Antibody replacements against a Marinagarivorans OmpA-OmpF porin

The target is an OmpA-OmpF porin of the OOP family from Marinagarivorans, possibly just one domain of it.

Target sequence: MNYVSINGERYEKRLLDLATTYTTGRGEGELSKKEVLSLITCAKDGMSVTEPELKTLYFIRQNFNFSRAAIELFDAQMLTL

Starting antibody Fv: VH: DVQLQESGPSLVKPSQTLSLTCSVTGDSLSLVAWSWIRKFPGNRLEYMGYVNGNGKAYYNPSLKSRISITRDTSKNQYYLDLNSVTTEDTATYYCANRQLDYWGQGTLVTVSA VL: DIVLTQSPATLSVTPGNSVSLSCRASQSVLNYLHWYQQKSHESPRLLIKYASTRNSGIPSRFRGRGRGTRFRLSINSVETEDFGMYFCQQSLSRIYTFGGGTKLEIK

Here is the predicted structure of the unmutated complex.
């Protein structure tokens, strides 16, 4: 299944699974800088970020936790999309 | 569709703890974080805090550790506890998801002696 | 805290005319700025997310613009159901903040 439905909206399953894996069962449950880079690389899938991928990245930004350095990196990366 | 409904007392005495429940129904995953917001008389909105999918909560510093937000996934409910209330805590209290695109109807809580 | 300052506090308009509402942030919030409508006795309703994207089901007469510290909400050809309070909200920080609101009222 390529998508997950949350509250009637569809999101990229691959990105949600990565974010869930990165925040499950460890420490503060926060995405690290390395994990953010991995997530963005996955979304780019070689070339450009699709609209569903962008929507999913915004969902992750709001619903998952990031370290301070990670959120700054994430926001800088989002400006290039 | 997701639906949120606040429940709890409408009148609380000063120095007591205000306790509210948000009941969530509809198709929602444990990935979603859940918020409490209040609206004071005079139309000022304040984001109080949220609890995320792994149960960790984050709070507005203005509430000075008086606040606790917890959840019970088996009941699909989450809770607000606000300790040591004063009349300045009189407000309409809303539950909402983290994205703030789904809101409960709101419940007016009056703090009065 | 990121302070959001909305102006004007009240805006009177005849239905059919267009209006523009302002929100200024005390520091850059990138595009993490959202607009809500709240009518009397209702919960807030999300109109615009990420400065310029209409939420699902929001009429095209609502348009958002801006980034950084300066944002505007435009309502073209105001309809009678549009009257009420409008709030901006930032989601850059973990704990969100709201603007003080603009009341849109019938002239």
């Amino acid at each position: 299944m390529n998508y997950v439905s949350i509250n009637g909206e569809r999101y990229e399953k691959r990105l949600l699974d990565l974010a869930t894996t990165y925040t499950t069962g460890r420490g503060e449950g926060e995405l690290s800088k390395k994990e953010v880079l991995s997530l963005i690389t996955c979304a780019k899938d070689g070339m450009s970020v699709t609209e569903p991928e962008l929507k999913t990245l915004y969902f992750i930004r709001q619903n998952f936790n990031f370290s301070r350095a990670a959120i700054e990196l994430f926001d800088a990366q989002m400006l290039t999309l | 569709d997701v639906q949120l409904q606040e429940s709890g007392p409408s009148l609380v005495k000063p120095s007591q703890t205000l306790s509210l429940t948000c009941s969530v129904t509809g198709d929602s995953l444990s990935l979603v974080a859940w918020s409490w917001i209040r609206k004071f008389p005079g139309n000022r909105l304040e984001y109080m805090g949220y609890v995320n999918g792994n149960g960790k909560a984050y709070y507005n510093p203005s509430l000075k550790s008086r606040i606790s937000i917890t959840r019970d996934t088996s009941k699909n409910q989450y809770y607000l506890d606000l300790n040591s209330v004063t009349t300045e805590d009189t407000a309409t209290y809303y539950c909402a998801n983290r994205q703030l695109d789904y809101w409960g109807q709101g419940t007016l809580v009056t703090v009065s002696a | 805290d990121i302070v959001l300052t909305q102006s004007p506090a009240t805006l009177s308009v005849t239905p059919g005319n267009s209006v523009s509402l302002s929100c200024r942030a005390s520091q850059s919030v990138l595009n993490y700025l959202h607009w809500y409508q709240q009518k009397s006795h209702e919960s807030p309703r999300l109109l615009i997310k990420y400065a310029s994207t209409r939420n699902s089901g929001i009429p095209s007469r609502f348009r958002g613009r801006g980034r950084g510290t300066r944002f505007r909400l435009s309502i073209n050809s105001v309809e009678t159901e549009d009257f009420g309070m409008y709030f901006c909200q930032q989601s850059l920080s973990r704990i969100y903040t709201f603007g003080g609101g603009t009341k849109l009222e019938i002239k």

The site centres on a target helix bearing Tyr58, Phe59, Arg61, Gln62 and Asn63, continues into the loop at Phe64 and Asn65, and is flanked by Ile6, Asn7 and Asp75. Numbering runs sequentially along each chain, not by an antibody scheme. All structures and outcomes are computed predictions, unconfirmed by experiment. Each step modifies the template, the best design so far, and is compared with it.

1. Q: What follows from heavy-chain Asp27→Leu, Leu31→Ser and Arg98→Met with light-chain Tyr50→Asp? Asp27 grazes target Ser5 and Asn7, Leu31 lies against target Thr20 and Phe64, and Arg98 and Tyr50 both hydrogen-bond to target Gln62. A: The set is predicted to impair binding severely. No reliable pose emerges, and the blame cannot be divided.

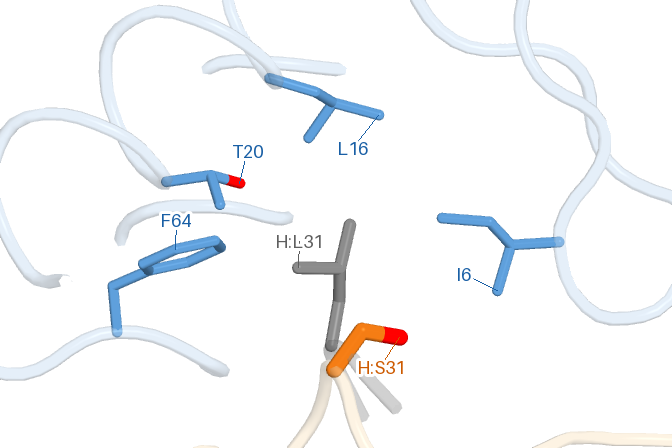
Heavy-chain Leu31→Ser overlaid on the template's pose near target Leu16, Thr20 and Phe64, with the old side chain gray, the new one orange and target residues blue. Each close-up shows one of several predicted models, with close polar atoms joined by dashes; a bond that most other predictions lack is treated as absent in the text.

2. Q: What does heavy-chain Asp27→Phe do alone, given that this CDR-H1 aspartate only brushes target Ser5 and Asn7? A: It is far inferior by the score, with no dependable pose. Such light contacts do not explain this; the polar surroundings may favor a small acidic residue.

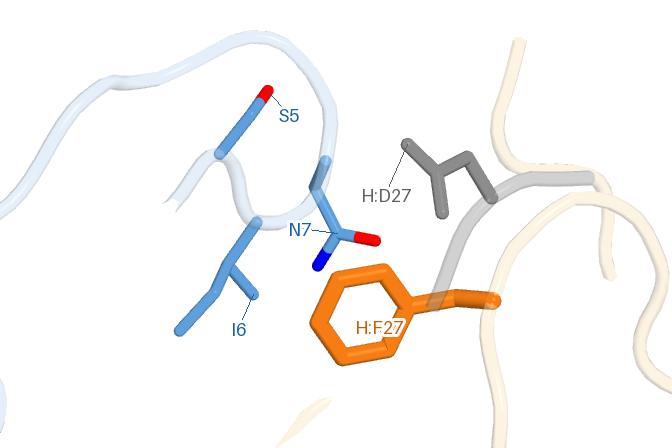
Heavy-chain Asp27→Phe overlaid on the template's pose near target Ser5, Ile6 and Asn7.

3. Q: How do heavy-chain Tyr58→Phe and Gln99→Glu fare? Tyr58 touches and hydrogen-bonds to target Asn65, while Gln99 rests on target Phe59 and Gln62. A: The pair is predicted to improve binding and becomes the template. Phe58 still touches target Asn65, Glu99 hydrogen-bonds to target Asn63, and light-chain Tyr96 gains a bond to target Gln62. These bonds may outweigh the lost hydroxyl, though neither replacement is isolated.

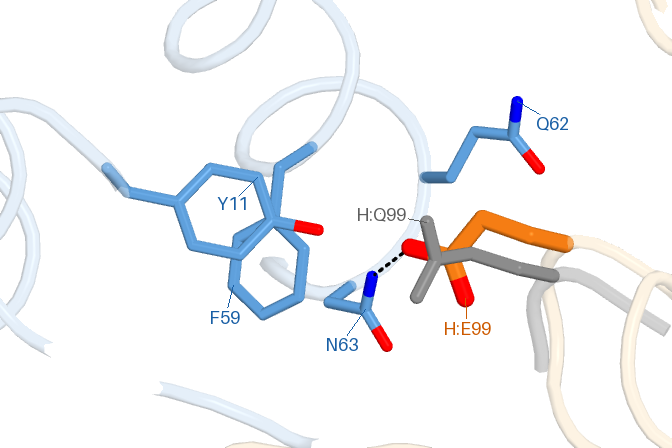
Heavy-chain Gln99→Glu with target Phe59, Gln62 and Asn63.

4. Q: What comes of heavy-chain Tyr50→Arg and Glu99→Leu? Tyr50 now skims target Asn65, and Glu99 bonds to target Asn63. A: They are predicted to be strongly deleterious, and the pose becomes uncertain. Leucine cannot make that bond and arginine adds positive charge; either could be responsible.

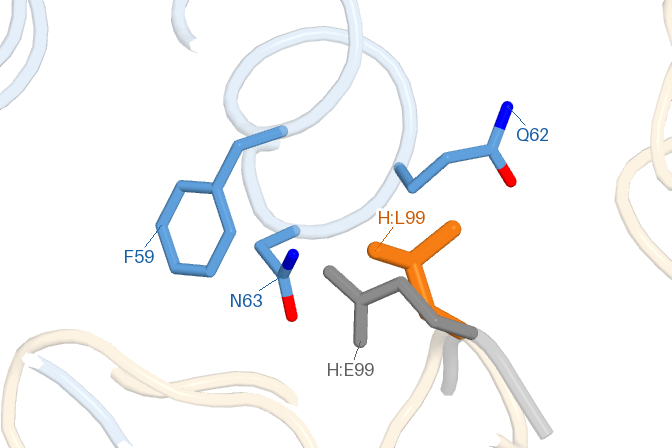
Heavy-chain Glu99→Leu with target Phe59, Gln62 and Asn63.

5. Q: What is the effect of heavy-chain Arg98→Ile, where the CDR-H3 arginine lies along target Gln62 and hydrogen-bonds to its backbone? A: Binding is predicted to suffer greatly, and no trustworthy pose remains. Short, nonpolar isoleucine lacks arginine's reach and donor groups, which probably matter here.

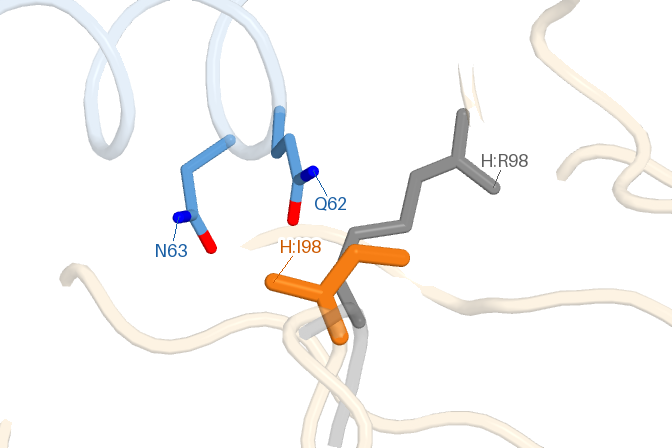
Heavy-chain Arg98→Ile with target Gln62 and Asn63.

6. Q: What about heavy-chain Asp27→Lys, Asn54→Leu and Phe58→Tyr with light-chain Ser91→Asp? Asp27 now bonds to the backbone of target Asn7, and Phe58 touches target Asn65. Asn54 grazes target Gly29, and Ser91 grazes target Arg61 and Gln62. A: By the score this is far inferior, and no pose is credible. Losing Asp27 is a plausible cause, given step 2, but the others may contribute.

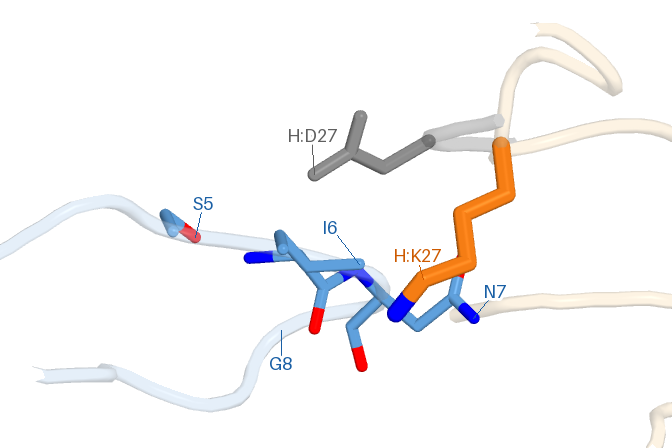
Heavy-chain Asp27→Lys overlaid on the template's pose near target Ser5, Ile6, Asn7 and Gly8.

7. Q: What happens with heavy-chain Gly53→His, at a CDR-H2 position without steady target contact? A: It is predicted to be beneficial and joins the template. His53 settles against target Phe64, its ring probably filling space that glycine leaves empty. Heavy-chain Leu29 and Leu31 also reach target Phe59, and Leu31 meets target Leu16, although heavy-chain Tyr102 loses its backbone bond to target Asn7.

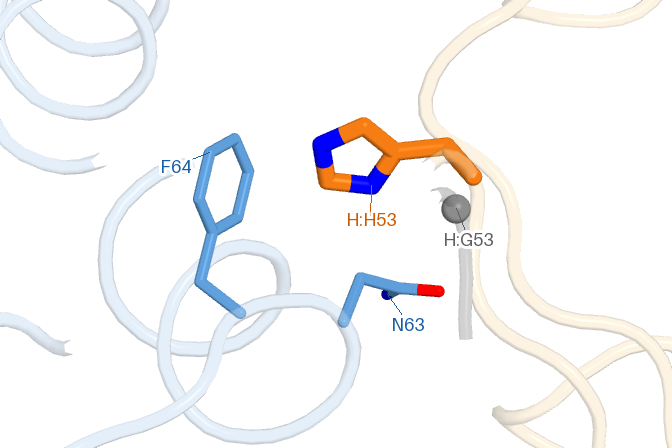
Heavy-chain Gly53→His with target Asn63 and Phe64.

8. Q: How does heavy-chain Leu29→Ser compare, when the leucine touches target Ile6, Tyr11 and Phe59? A: It is predicted to be neutral, and the template stands. Ser29 retains only target Ile6, while heavy-chain Asn52 gains a bond to target Asn65. The leucine's extra packing seems dispensable, or is compensated.

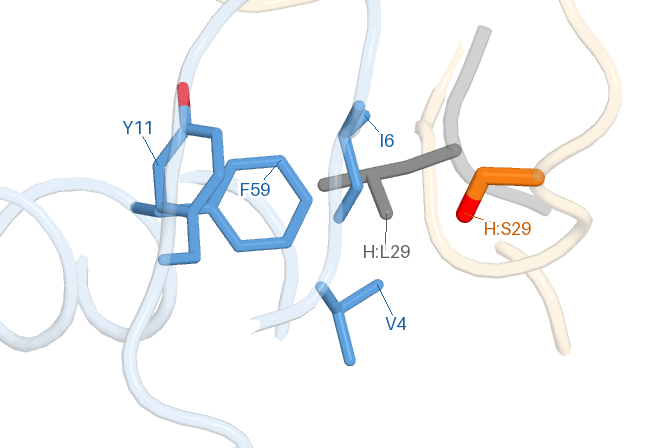
Heavy-chain Leu29→Ser with target Ile6, Tyr11 and Phe59.

9. Q: What results from heavy-chain Tyr50→Phe and Phe58→Leu with light-chain Tyr50→Gly and Leu92→Ile? The heavy-chain pair borders target Asn65, light-chain Tyr50 leans on target Tyr58, and Leu92's backbone bonds to target Arg61. A: The combination is predicted to impair binding. Ile92 keeps its backbone bond, but the other replaced positions lose steady contact. Heavy-chain Glu99 and light-chain Asn31 lose their bonds, while new contacts form with target Tyr58 and Asn65. Removing the ring beside target Tyr58 may contribute.

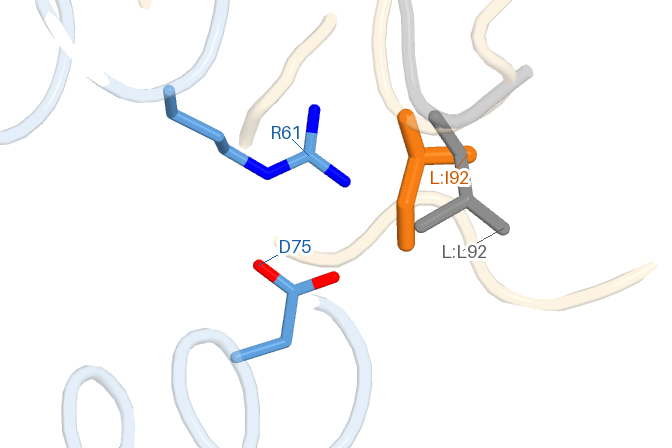
Light-chain Leu92→Ile with target Arg61 and Asp75.

10. Q: How do heavy-chain Ser28→Thr, Leu29→Ser and Asn54→Gln perform with light-chain Tyr96→Phe? Ser28 brushes target Ile6, Leu29 packs as before, Asn54 has no steady partner, and Tyr96 bonds to target Gln62. A: This design is superior by the score and becomes the template. Thr28 has no steady contact, Ser29 keeps target Ile6, and the longer Gln54 bonds to the backbone of target Thr23. Target Gln62 now packs against Phe96 and heavy-chain Glu99 and bonds to light-chain Ser91, while Glu99 releases target Asn63. The new bonds may help, but no single replacement can be credited.

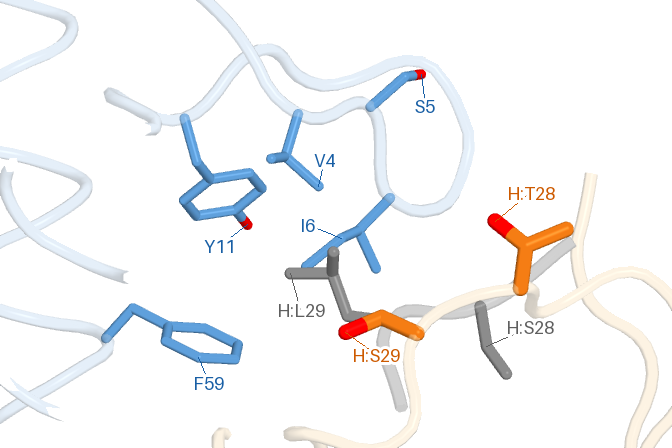
Heavy-chain Leu29→Ser and Ser28→Thr with target Ser5, Ile6, Tyr11 and Phe59.

11. Q: What do heavy-chain Val32→Ile and light-chain Tyr32→Asn change? Val32 touches target Phe59; Tyr32 spans target Tyr58, Arg61 and Asp75, hydrogen-bonding to the last. A: Predicted binding hardly moves, so neither is kept. Ile32 preserves the nonpolar contact, but Asn32 has no steady partner and light-chain Ser91 loses its bond. Heavy-chain Asp1 gains a backbone bond to target Asn7. The contacts do not readily explain why these losses are tolerated.

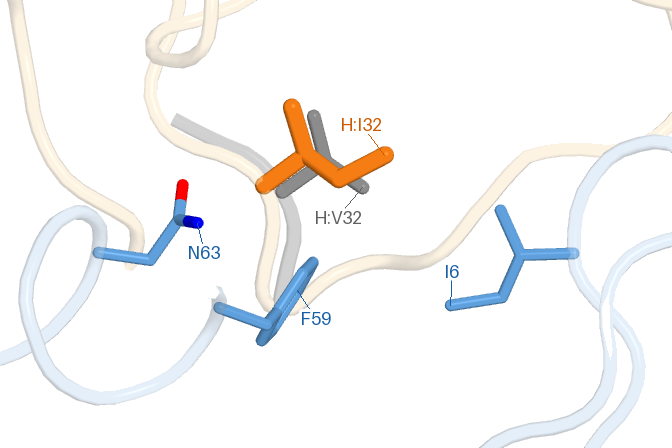
Heavy-chain Val32→Ile with target Ile6, Phe59 and Asn63.

12. Q: What of heavy-chain Asp101→Asn and light-chain Asn31→His? Asp101 lacks steady target contact, and Asn31 hydrogen-bonds to target Tyr58. A: The pair is predicted to be neutral and is not adopted. Asn101 stays disengaged, and His31 bonds to the same target tyrosine, apparently filling the same polar role.

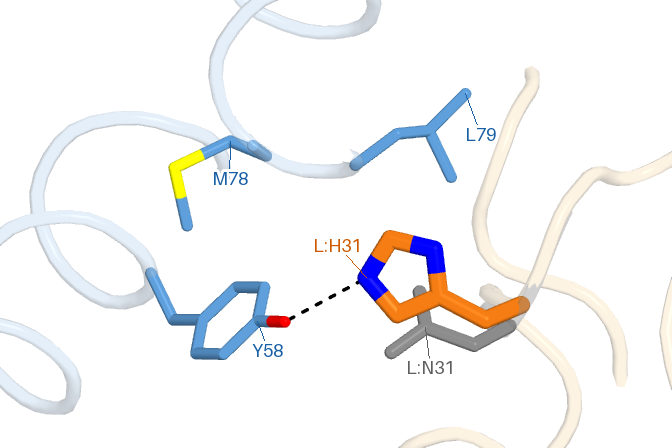
Light-chain Asn31→His with target Tyr58, Met78 and Leu79.

13. Q: Where do heavy-chain Thr28→Arg and Arg98→Tyr lead? Thr28 has no steady partner, while Arg98 touches target Gln62 and Asn63 and bonds to the Gln62 backbone. A: A strongly deleterious effect is predicted. Arg28 only grazes target Asn7, and Tyr98 touches target Gln62 without the bond. Heavy-chain Val32 and light-chain Phe96 also lose their packing. Step 5 makes the loss of Arg98 the likelier cause.

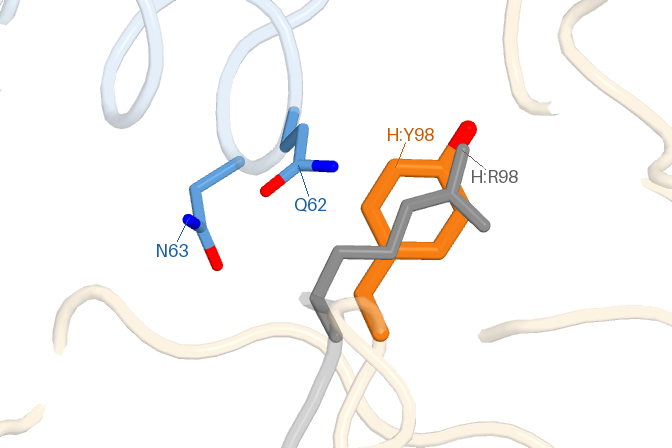
Heavy-chain Arg98→Tyr with target Gln62 and Asn63.

14. Q: What does heavy-chain Phe58→Leu do by itself, where the ring rests on target Asn65? A: The score is essentially level, and the template stays. Leu58 makes no steady contact, suggesting that this packing contributes little.

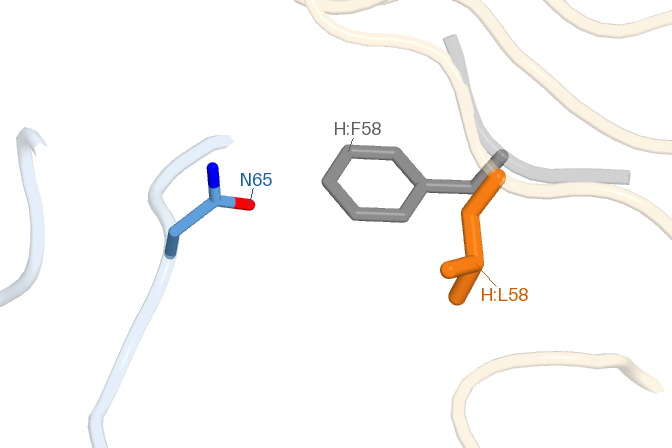
Heavy-chain Phe58→Leu with target Asn65.

15. Q: How do heavy-chain Asn52→Ser and light-chain Tyr50→Ile fare? Asn52 skims target Asn63 and Asn65, and Tyr50 leans on target Tyr58. A: They are predicted to be neutral and are not carried forward. Ser52 loses contact, and light-chain Asn31 loses its bond. Ile50 still covers target Tyr58, so nonpolar bulk may suffice there.

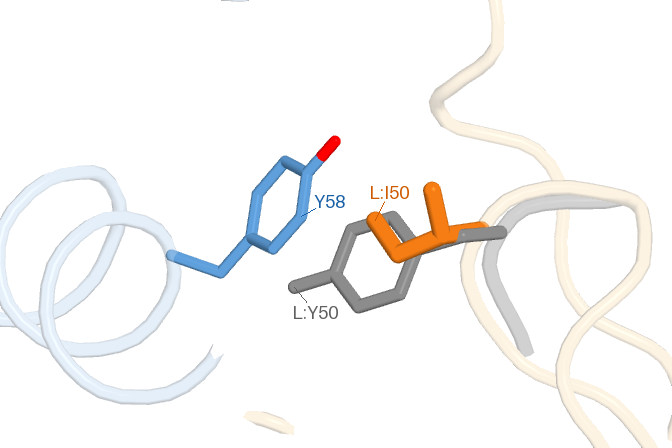
Light-chain Tyr50→Ile with target Tyr58.

The best design overall comes from step 10. It carries heavy-chain Ser28→Thr, Leu29→Ser, Gly53→His, Asn54→Gln, Tyr58→Phe and Gln99→Glu, plus light-chain Tyr96→Phe. It is predicted to bind far better than the start, with a confidently modelled interface.

Final sequence: VH: DVQLQESGPSLVKPSQTLSLTCSVTGDTSSLVAWSWIRKFPGNRLEYMGYVNHQGKAFYNPSLKSRISITRDTSKNQYYLDLNSVTTEDTATYYCANRELDYWGQGTLVTVSA VL: DIVLTQSPATLSVTPGNSVSLSCRASQSVLNYLHWYQQKSHESPRLLIKYASTRNSGIPSRFRGRGRGTRFRLSINSVETEDFGMYFCQQSLSRIFTFGGGTKLEIK

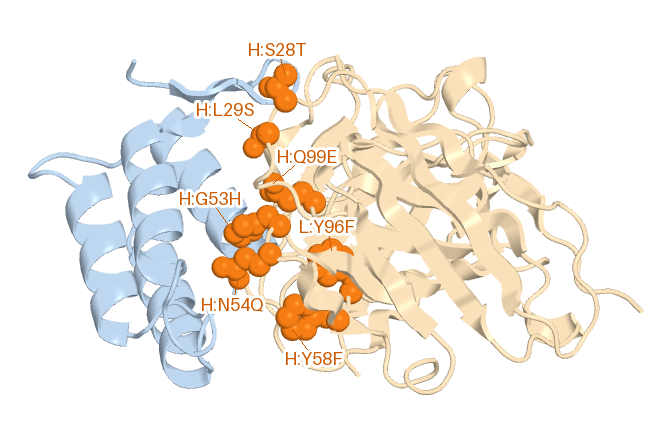
The final complex, with the target pale blue, the binder pale orange and side chains that differ from the start as orange spheres.

Against this target, the predictions favor surrounding target Gln62 with heavy-chain Arg98 at its backbone and with heavy-chain Glu99 and light-chain Ser91 and Phe96 close by. They favor covering target Phe59 and Phe64 with nonpolar heavy-chain residues at 31 and 32 and a histidine at 53. A polar heavy-chain Gln54 reaching target Thr23 and a bulky light-chain residue 50 against target Tyr58 also fit, though their individual contributions are untested. Heavy-chain 29 and 58 and light-chain 31 and 32 appear tolerant.

The predictions argue most clearly against replacing heavy-chain Arg98 or Asp27: every such variant falls far behind, including a single replacement at each. Leucine at heavy-chain 99 and glycine or aspartate at light-chain 50 also warrant caution, although they appear only alongside other changes.